# Nanobody loops on a thioredoxin-like fold domain

Target, a thioredoxin-like fold domain-containing protein from Bacteroidaceae: MIKNVKWFFVVLVFSSLISFSSTKKSVPTEKLALGDKAPELVLCNEMQPLNLQDASGNYTLLSFWASYDASSRAQNAALSHLLKNQDQVKMISISFDRYRSVFNAAVRQDQIDTASCHLEMEGENSKIFKSYGLESGFRNFLLNSEGVIVAKNVTASELASYLN

Starting binder, a nanobody (both chains are numbered sequentially as shown): QVQLQESGGGLVQAGGSLRLSCAASGSISSFSEVGWYRQAPGKQREFVAISNSRGTNYAGSVKGRFTISRDNAKNTVYLQMNSLEPEDTAVYYCNVGVGFKSYWGQGTQVTVSA

The two are predicted to dock like this:
Amino acid sequence: MIKNVKWFFVVLVFSSLISFSSTKKSVPTEKLALGDKAPELVLCNEMQPLNLQDASGNYTLLSFWASYDASSRAQNAALSHLLKNQDQVKMISISFDRYRSVFNAAVRQDQIDTASCHLEMEGENSKIFKSYGLESGFRNFLLNSEGVIVAKNVTASELASYLN
Amino acid sequence: QVQLQESGGGLVQAGGSLRLSCAASGSISSFSEVGWYRQAPGKQREFVAISNSRGTNYAGSVKGRFTISRDNAKNTVYLQMNSLEPEDTAVYYCNVGVGFKSYWGQGTQVTVSA
């Protein structure tokens, strides 16, 4: 006799909140949980998606930020500086600033390598912003070589402790 | 260099159980993460289970039936599969992270008959 036991693991990402409910009220599935494949990343002015996989087996850090959001901007800059001189983690940085001049100024001021930094000029109205659940705040995601989310909101100090 | 070898696959009737093992060899410090993926005929490889310092998660279709675990002393990763269904038929692949590098096994066939 086989019982249909469906366990819905619900992880709330807001400040380490934990959901315990499995029966009473349908708890929303966390948008982009550990183990989910990162959504396709197509900038509004591009036809091809960014490659979130790595054939060499390396991990990718996706950093979402905007110049008007002090916390995400600071984290993006710290991660960019940490990762620029190593080949273990590829960085992809997406700004949601609406004007290229604002984006360029922020990148210059923060001394970020422009090769890894991209602009989504549709900003908070973009498909990327919605598909990555950024309405609840900017964040970053660490992906394995298959583009699967293995961590969220990683700090530069956390990554530095694992880099050689 | 890390080499992974899966074992424990085979033919089982619906409702049955299997335990997959994934033994790692080579230059291994410790696993930063462990995971299982599967690929059914004609389909893309899909996520089954992952475990790391941030937690453990499962695909919705296997949650409550499958359990990932590891034995660090033996450098071995396990997938306990209970209440198997014909839809679980696939080649199962072990995946581990060591630092920020992913390694994959060659796969083991699991076939669940009705």

Every structure and every shift in binding described here was computed, not measured at the bench.

## The CDR2 loop near L34

Trial 1. T56 sits in CDR2, one of the nanobody's three binding loops. What does T56M do to the starting design, which is the first parent sequence?

Result: Predicted affinity is essentially unchanged, and the starting design stays the parent sequence. There, T56 only just comes near the target's L34, and M56 finds no lasting contact with the target at all. A longer, nonpolar side chain probably matters little at a position that has so little to touch.

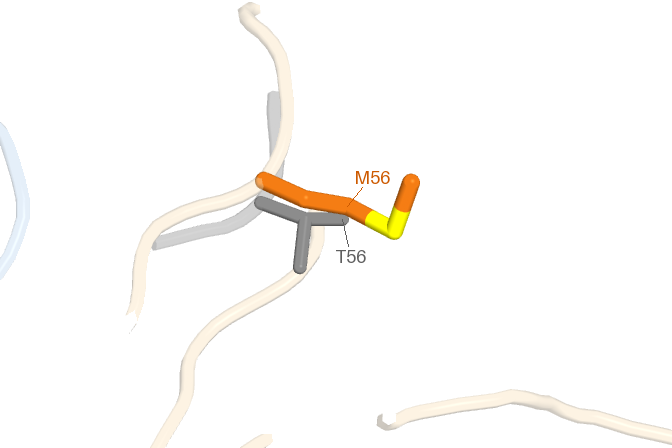
Close-up of T56M, with the old side chain in gray and the new one in orange; no target residue is close enough to be drawn in blue. Each close-up shows one of several predicted models, with close polar atoms joined by dashes; the description keeps to bonds found in a majority of the models.

## CDR1 and CDR3 around Y59

Trial 2. E33 belongs to CDR1 and K101 to CDR3. What happens when the parent sequence takes E33F/K101G?

Result: Predicted affinity is much lower, so the parent sequence stands. Its E33 hydrogen-bonds to the target's Y59 and also touches Y59 and V150. F33 still touches both residues, but its side chain cannot hydrogen-bond. K101 reaches the backbone of the target's S56 and rests on G57, whereas G101 has no side chain to do either. The backbone pairing between the binder's F100 and the target's Y59 disappears too. Small gains elsewhere, such as S32 touching the target's Y162, do not make up for this. Lost polar contacts are the likely reason, but the two changes came together and cannot be told apart.

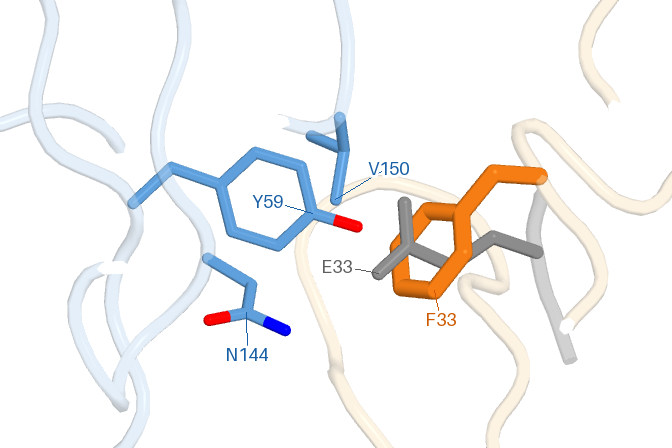
Close-up of E33F, with the target's Y59, N144 and V150.

Trial 3. R54 is in CDR2 and F100 is in CDR3. How does the parent sequence respond to R54Y/F100W?

Result: Much lower predicted affinity, and the change is not kept. In the parent sequence, R54 forms a salt bridge with the target's E158, hydrogen-bonds to the backbone of K152 and touches A151. F100 lies against the target's Y59, Q88, V89, L142, L159, Y162 and L163. For the variant, the model never settles on a trustworthy placement, so its new contacts cannot be read. Tyrosine lacks arginine's positive charge, so a lost salt bridge may be part of the problem. What the tryptophan contributes remains unknown.

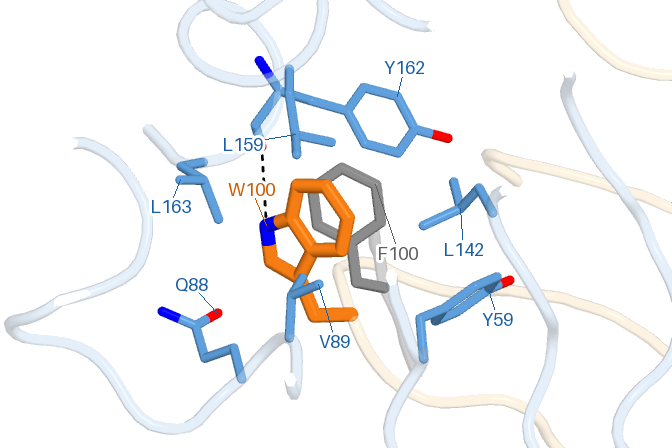
Close-up of F100W, with the target's Y59, Q88, V89, L142, L159, Y162 and L163.

## CDR2 and CDR1

Trial 4. G55 and T56 are neighbors in CDR2. What if the parent sequence carries G55F/T56V?

Result: Predicted affinity is lower, and the parent sequence does not change. Both original residues only skirt the target's L34. F55 gains real contact with L34 and V150, while V56 holds on to nothing. Meanwhile the adjacent R54 loses its touch on the target's A151 and its hydrogen bond to the backbone of K152. The bulky phenylalanine may disturb R54 more than its own nonpolar contacts repay, although the pair was not tested separately.

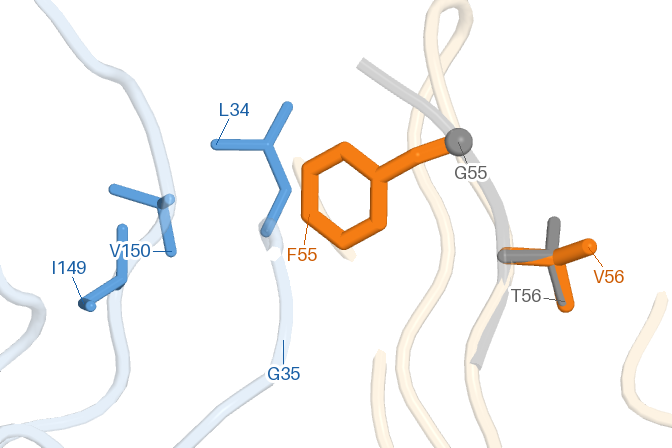
Close-up of G55F/T56V, with the old binder laid onto the new pose and the target's L34, G35, I149 and V150.

Trial 5. S32 lies in CDR1. Does S32L alter the parent sequence's predicted binding?

Result: Not noticeably; predicted affinity stays about level, and the change is not carried forward. S32 is merely close to the target's Y59, while L32 rests on both Y59 and Y162. In the same model, R54 no longer touches the target's A151, and F100 no longer touches L142. The new nonpolar contact may simply be offset by those losses.

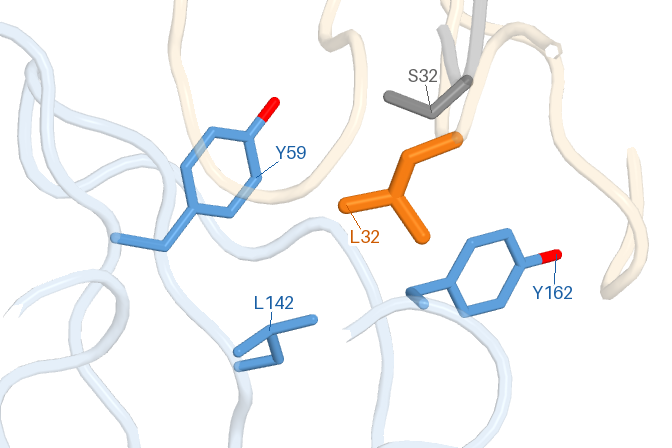
Close-up of S32L, with the target's Y59, L142 and Y162.

## The start of CDR3, and its partner in CDR1

Trial 6. G99 is a CDR3 residue just before F100. What does G99R do?

Result: Predicted affinity is higher, and the parent sequence now carries G99R. G99 had only a marginal approach to the target's Y59, whereas R99 hydrogen-bonds to Q88 through its backbone. Elsewhere, N52 now touches the target's L34 and S102 hydrogen-bonds to the backbone of S145, while R54 leaves A151. These added contacts may account for the gain. No target contact is seen for the arginine side chain itself, so the benefit cannot be pinned on its charge.

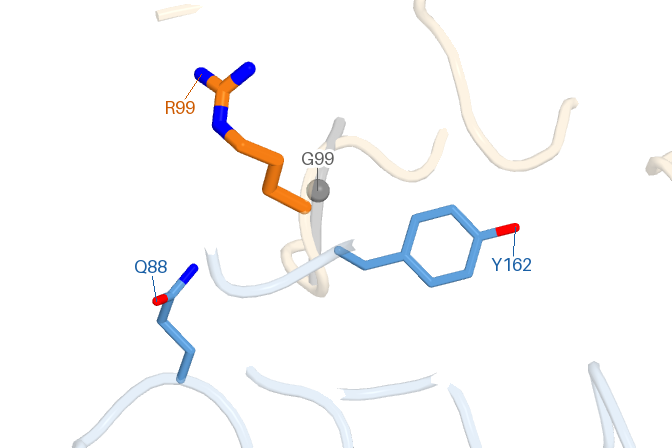
Close-up of G99R, with the target's Q88 and Y162.

Trial 7. E33 in CDR1 and F100 in CDR3 change together. How does the parent sequence fare with E33H/F100L?

Result: Predicted affinity is higher again, and both changes join G99R in the parent sequence. H33 keeps the hydrogen bond to the target's Y59 and the contact with V150. L100 still rests on the target's Y59, V89, L159, Y162 and L163, but gives up Q88, L142 and the backbone pairing with Y59. S32 gains contact with the target's Y162, S102 with Y59, and R54 reaches the backbone of N153. On the other side, Y37 loses N144 and V148, and N52 loses L34. Leucine, though smaller, is still nonpolar and so plausibly suits this largely nonpolar patch. Even so, the contacts do not clearly explain the gain, and neither change can claim it alone.

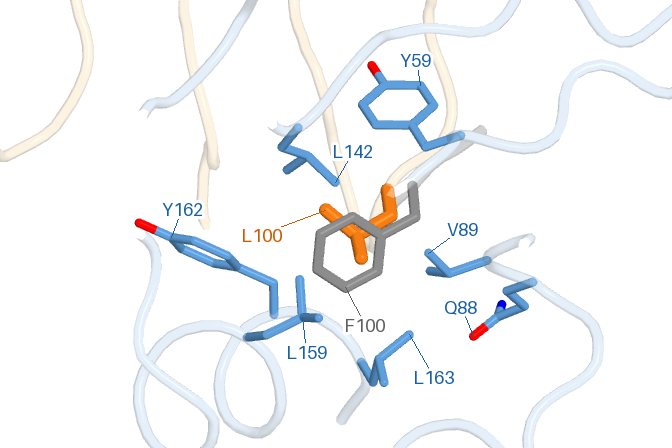
Close-up of F100L, with the target's Y59, Q88, V89, L142, L159, Y162 and L163.

## Polar and nonpolar contacts across the loops

Trial 8. S32 is in CDR1 and N52 is in CDR2. What follows from S32P/N52I?

Result: Predicted affinity falls a long way, and the parent sequence is unchanged. In it, S32 touches the target's Y162, and the side chain of N52 hydrogen-bonds to the backbone of V150. The variant has no dependable modelled placement, so there are no new contacts to compare. Isoleucine's side chain cannot form a hydrogen bond, which makes the loss at V150 a reasonable suspect. The proline's share cannot be separated.

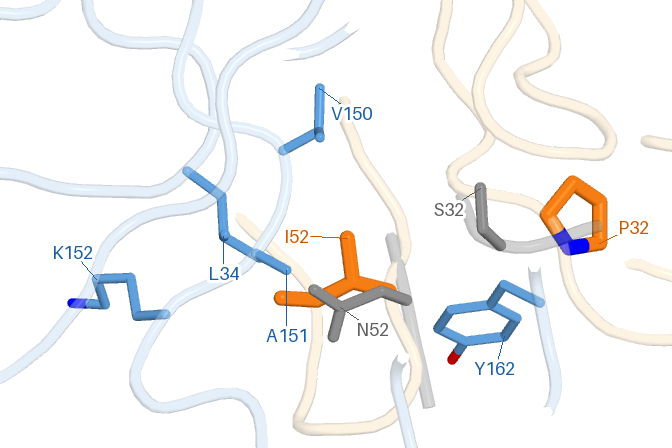
Close-up of S32P/N52I, laid onto the earlier design's pose, with the target's L34, V150, A151, K152 and Y162.

Trial 9. Now R54 in CDR2 and L100 in CDR3 change. Where does R54Q/L100A leave the parent sequence?

Result: Predicted affinity is lower, so neither change is kept. R54 had a salt bridge with the target's E158 and a hydrogen bond to the backbone of N153. Q54, which is uncharged, hydrogen-bonds to the backbone of K152 instead. A100 touches only the target's Y59, although its backbone pairs with Y59 and Y162. S29 and W104 pick up contacts with the target's N164 and E146, while S102 lets go of Y59. The likely reason is that the replacements offer less charge and less nonpolar surface, in shares that this trial cannot divide.

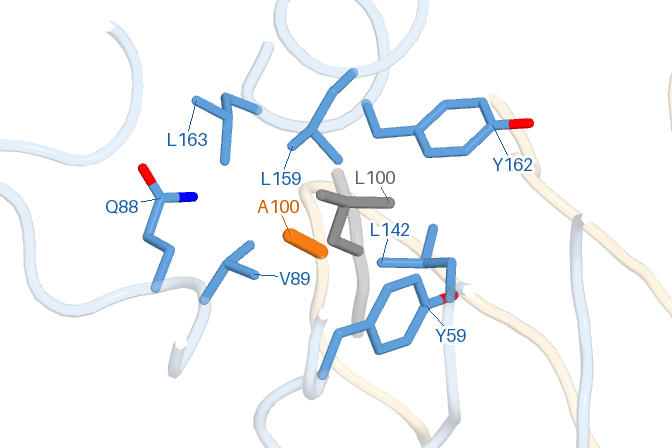
Close-up of L100A, with the target's Y59, Q88, V89, L142, L159, Y162 and L163.

Trial 10. L100 and S102 are both in CDR3. What does L100F/S102D, which restores the original phenylalanine, do to the parent sequence?

Result: There is no real shift in predicted affinity, and the parent sequence remains. F100 keeps everything L100 touched and regains the target's Q88 and L142. S102 had only touched the target's Y59; D102 touches and hydrogen-bonds to both Y59 and N144. The variant looks richer in contacts, yet no gain is predicted, and the contacts do not say why.

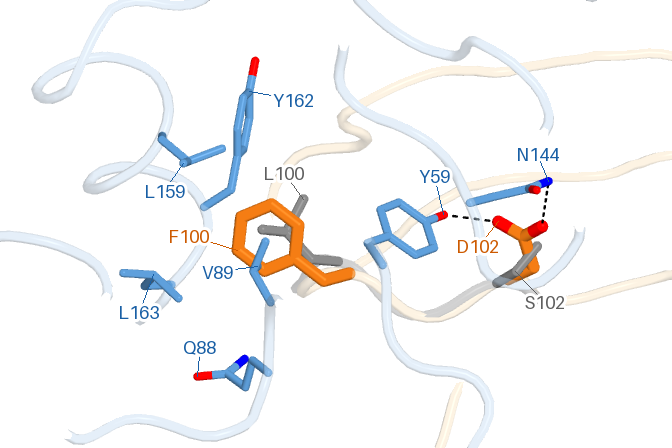
Close-up of L100F/S102D, with the target's Y59, Q88, V89, N144, L159, Y162 and L163.

Trial 11. R54 and N57 both belong to CDR2. What is the effect of R54N/N57W?

Result: Predicted affinity is far lower, and the parent sequence holds. N54 has no steady contact, so the salt bridge to the target's E158 and the hydrogen bond to N153's backbone both go. N57's side chain had hydrogen-bonded to the backbone of the target's L34; W57 touches A33 and L34 without that bond. S32 and Y37 gain hydrogen bonds to the target's Y59 and N144, but these do not rescue the design. Loss of polar and charged contacts is the probable cause, shared in unknown parts between the two positions.

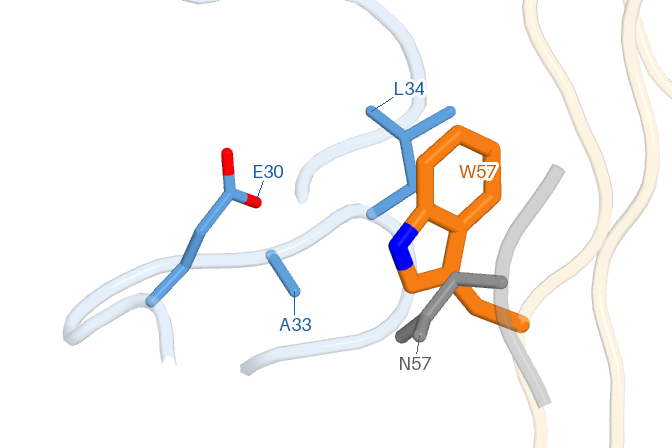
Close-up of N57W, with the target's E30, A33 and L34.

## The E158 contact and the end of CDR3

Trial 12. R54 in CDR2 is tested by itself. Does R54K matter to the parent sequence?

Result: Hardly; predicted affinity is about the same, and the change is not adopted. K54 retains both the salt bridge with the target's E158 and the hydrogen bond to the backbone of N153. Lysine and arginine are both positively charged, which probably explains why they are interchangeable here.

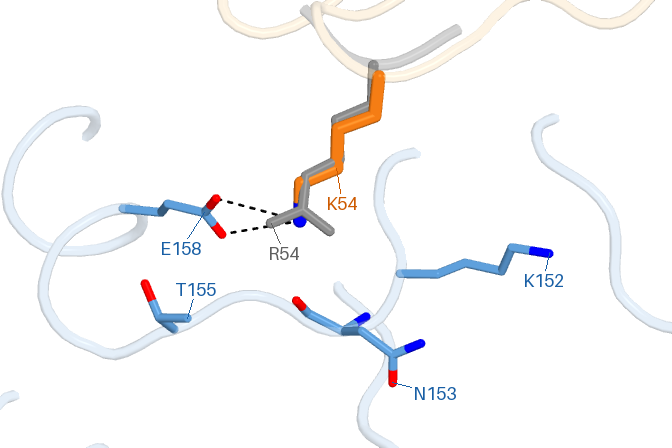
Close-up of R54K, with the target's K152, N153, T155 and E158.

Trial 13. The same CDR2 change is now paired with one in CDR3. What does R54K/S102H do?

Result: Predicted affinity is higher, and the parent sequence now carries G99R, E33H, F100L, R54K and S102H. K54 again keeps its contacts with the target's E158 and N153. S102 had touched only the target's Y59; H102 touches Y59, N144 and E146, and hydrogen-bonds to N144 and S145. K101 also gains a hydrogen bond to the target's N58. Since R54K alone made no difference, the gain points to S102H, probably because histidine is a larger polar side chain, though S102H was never tried by itself.

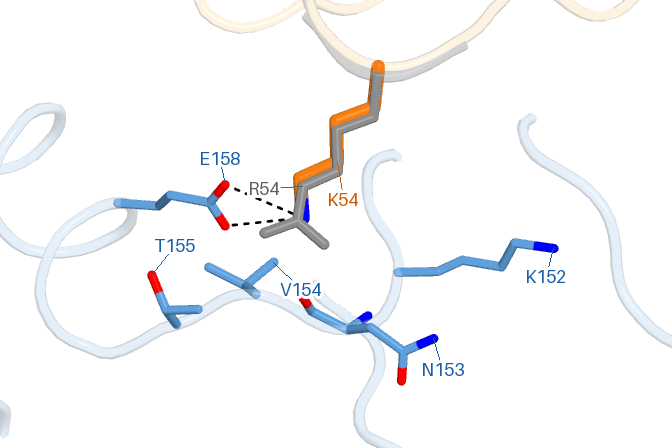
Close-up of R54K, with the target's K152, N153, V154, T155 and E158.

## CDR3 against Y59, Q88 and Y162

Trial 14. L100 in CDR3 changes alone. Is L100I equivalent?

Result: No; predicted affinity is lower, and leucine stays in the parent sequence. I100 still touches the target's Y59, V89, Y162 and L163, and it adds Q88 but loses L159. K101 loses its hydrogen bonds to the backbone of S56 and to N58, while R45 gains a salt bridge with the target's E146. As the two side chains are equally nonpolar and alike in size, the lost K101 bonds are the more likely reason.

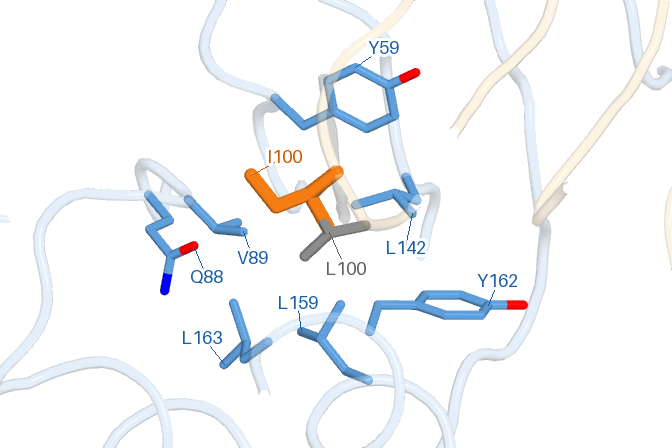
Close-up of L100I, with the target's Y59, Q88, V89, L142, L159, Y162 and L163.

Trial 15. H33 is in CDR1 and K101 in CDR3. What does H33F/K101G do to the current parent sequence?

Result: Predicted affinity is much lower, and the parent sequence is retained. F33 touches the target's Y59 and V150 but lacks H33's hydrogen bond to Y59. K101's side chain had hydrogen-bonded to the backbone of S56 and to N58, and had rested on G57. G101 keeps only a backbone hydrogen bond to Y59. R99 gains a bond to the backbone of the target's N164, and L100 trades L159 for Q88. The missing polar side chains probably drive the drop, as a pair whose parts remain unresolved.

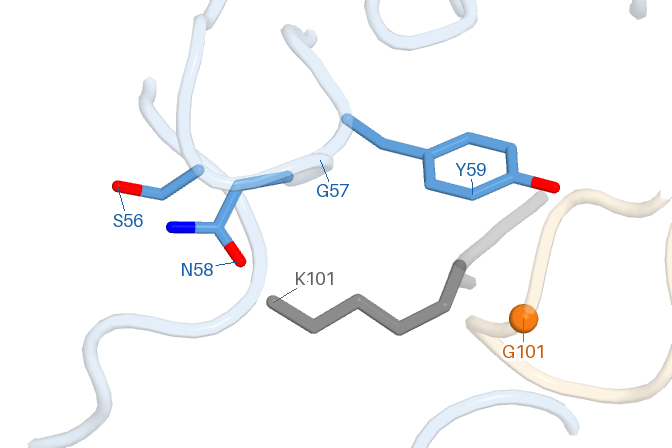
Close-up of K101G, with the target's S56, G57, N58 and Y59.

Trial 16. L100 in CDR3 is changed alone once more. How does L100R compare?

Result: Predicted affinity is lower, so the parent sequence keeps L100. R100 touches and hydrogen-bonds to the target's Q88, and its backbone pairs with Y162. It gives up the nonpolar contacts with Y59, V89, L159, Y162 and L163. R45 again forms a salt bridge with the target's E146. A charged side chain is probably a poor match for a surface this rich in nonpolar groups.

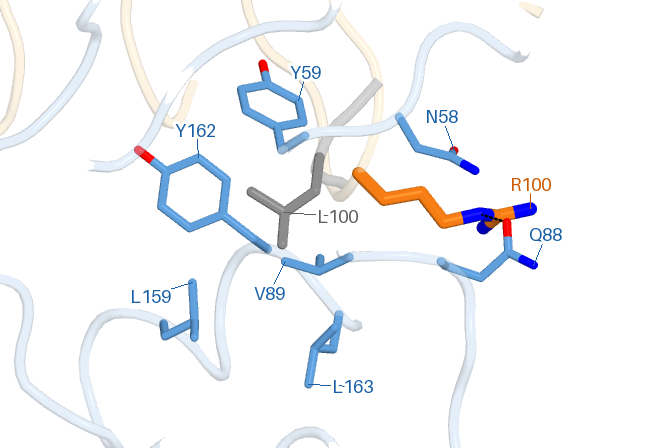
Close-up of L100R, with the target's N58, Y59, Q88, V89, L159, Y162 and L163.

## CDR2 at L34 and V150

Trial 17. N57 in CDR2 changes alone. What comes of N57Y?

Result: Predicted affinity is much lower, and N57 stays. Its side chain hydrogen-bonds to the backbone of the target's L34 and also rests on that residue. With Y57 the model gives no reliable placement, so the replacement's contacts are unknown. The much larger aromatic side chain may be too big for this spot. As a lone change, it ties the loss to position 57.

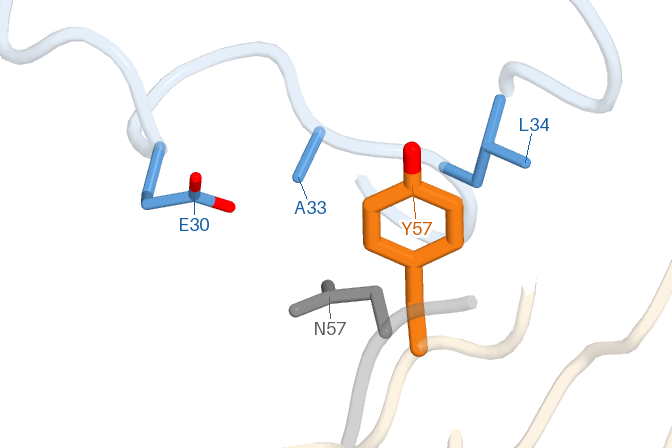
Close-up of N57Y, with the target's E30, A33 and L34.

Trial 18. I50 and T56 are both in CDR2. What does I50M/T56M do?

Result: Predicted affinity is practically the same, and the parent sequence is not replaced. M50 touches the target's L34, G35 and V150, just as I50 does. M56, like T56, only approaches L34. R45 gains a salt bridge with the target's E146, and N57 gains contact with A33, without a visible benefit. Isoleucine and methionine are both nonpolar and similar in size, which probably lets one stand in for the other.

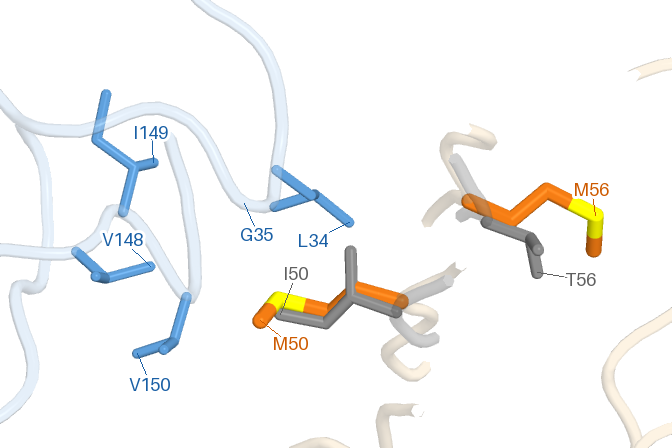
Close-up of I50M/T56M, with the target's L34, G35, V148, I149 and V150.

## The whole interface

The best design overall is the parent sequence set in trial 13. It differs from the start by E33H, R54K, G99R, F100L and S102H, and its predicted affinity is much higher than the starting design's.

Final binder: QVQLQESGGGLVQAGGSLRLSCAASGSISSFSHVGWYRQAPGKQREFVAISNSKGTNYAGSVKGRFTISRDNAKNTVYLQMNSLEPEDTAVYYCNVGVRLKHYWGQGTQVTVSA

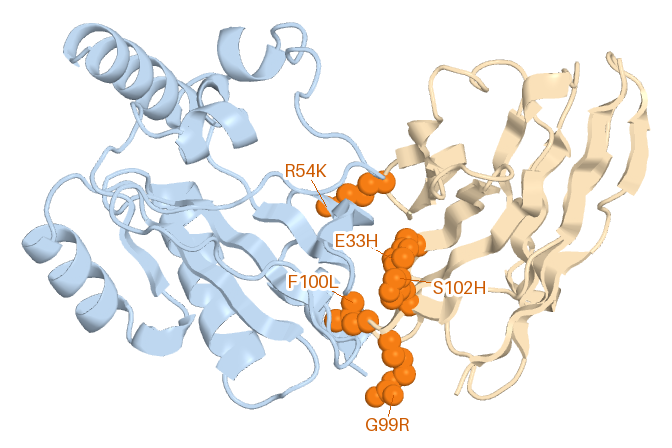
The whole final complex, with the target in pale blue, the binder in pale orange and the side chains that differ from the start as orange spheres.

## What this target wants from a binder

The predictions favor a medium-sized nonpolar side chain at position 100, against the target's Y59, V89, L159, Y162 and L163. Leucine serves best so far. Isoleucine and arginine are each predicted to be weaker on their own, and alanine was weaker alongside R54Q. Phenylalanine held level, but only together with S102D.

Position 54 favors a positive charge facing the target's E158. Lysine and arginine perform alike, while asparagine, glutamine and tyrosine all appeared in weaker pairs. Position 57 favors asparagine, which bonds to the backbone of L34; tyrosine alone was much worse, and tryptophan was part of a much worse pair. N52, which bonds to the backbone of V150, also looks worth keeping, though its only replacement was tested beside S32P.

Position 33 favors a side chain that can hydrogen-bond to the target's Y59, as glutamate and histidine do. K101 reaches S56, G57 and N58. Phenylalanine at 33 and glycine at 101 failed badly in the predictions twice, but always together, so the blame stays shared. At 102, histidine looks favorable near N144, S145 and E146, and arginine at 99 helped for reasons the contacts only partly show.

Some positions are forgiving. Position 50 accepts isoleucine or methionine against L34, G35 and V150, and position 56 seems to matter little. Leucine at 32 made no difference, while proline there was tried only in a failing pair.

What to avoid, on these predictions, is removing the charge near E158, placing a large aromatic at 57, or putting a charge at 100. Extra contacts are also no guarantee: several variants gained some without any predicted improvement.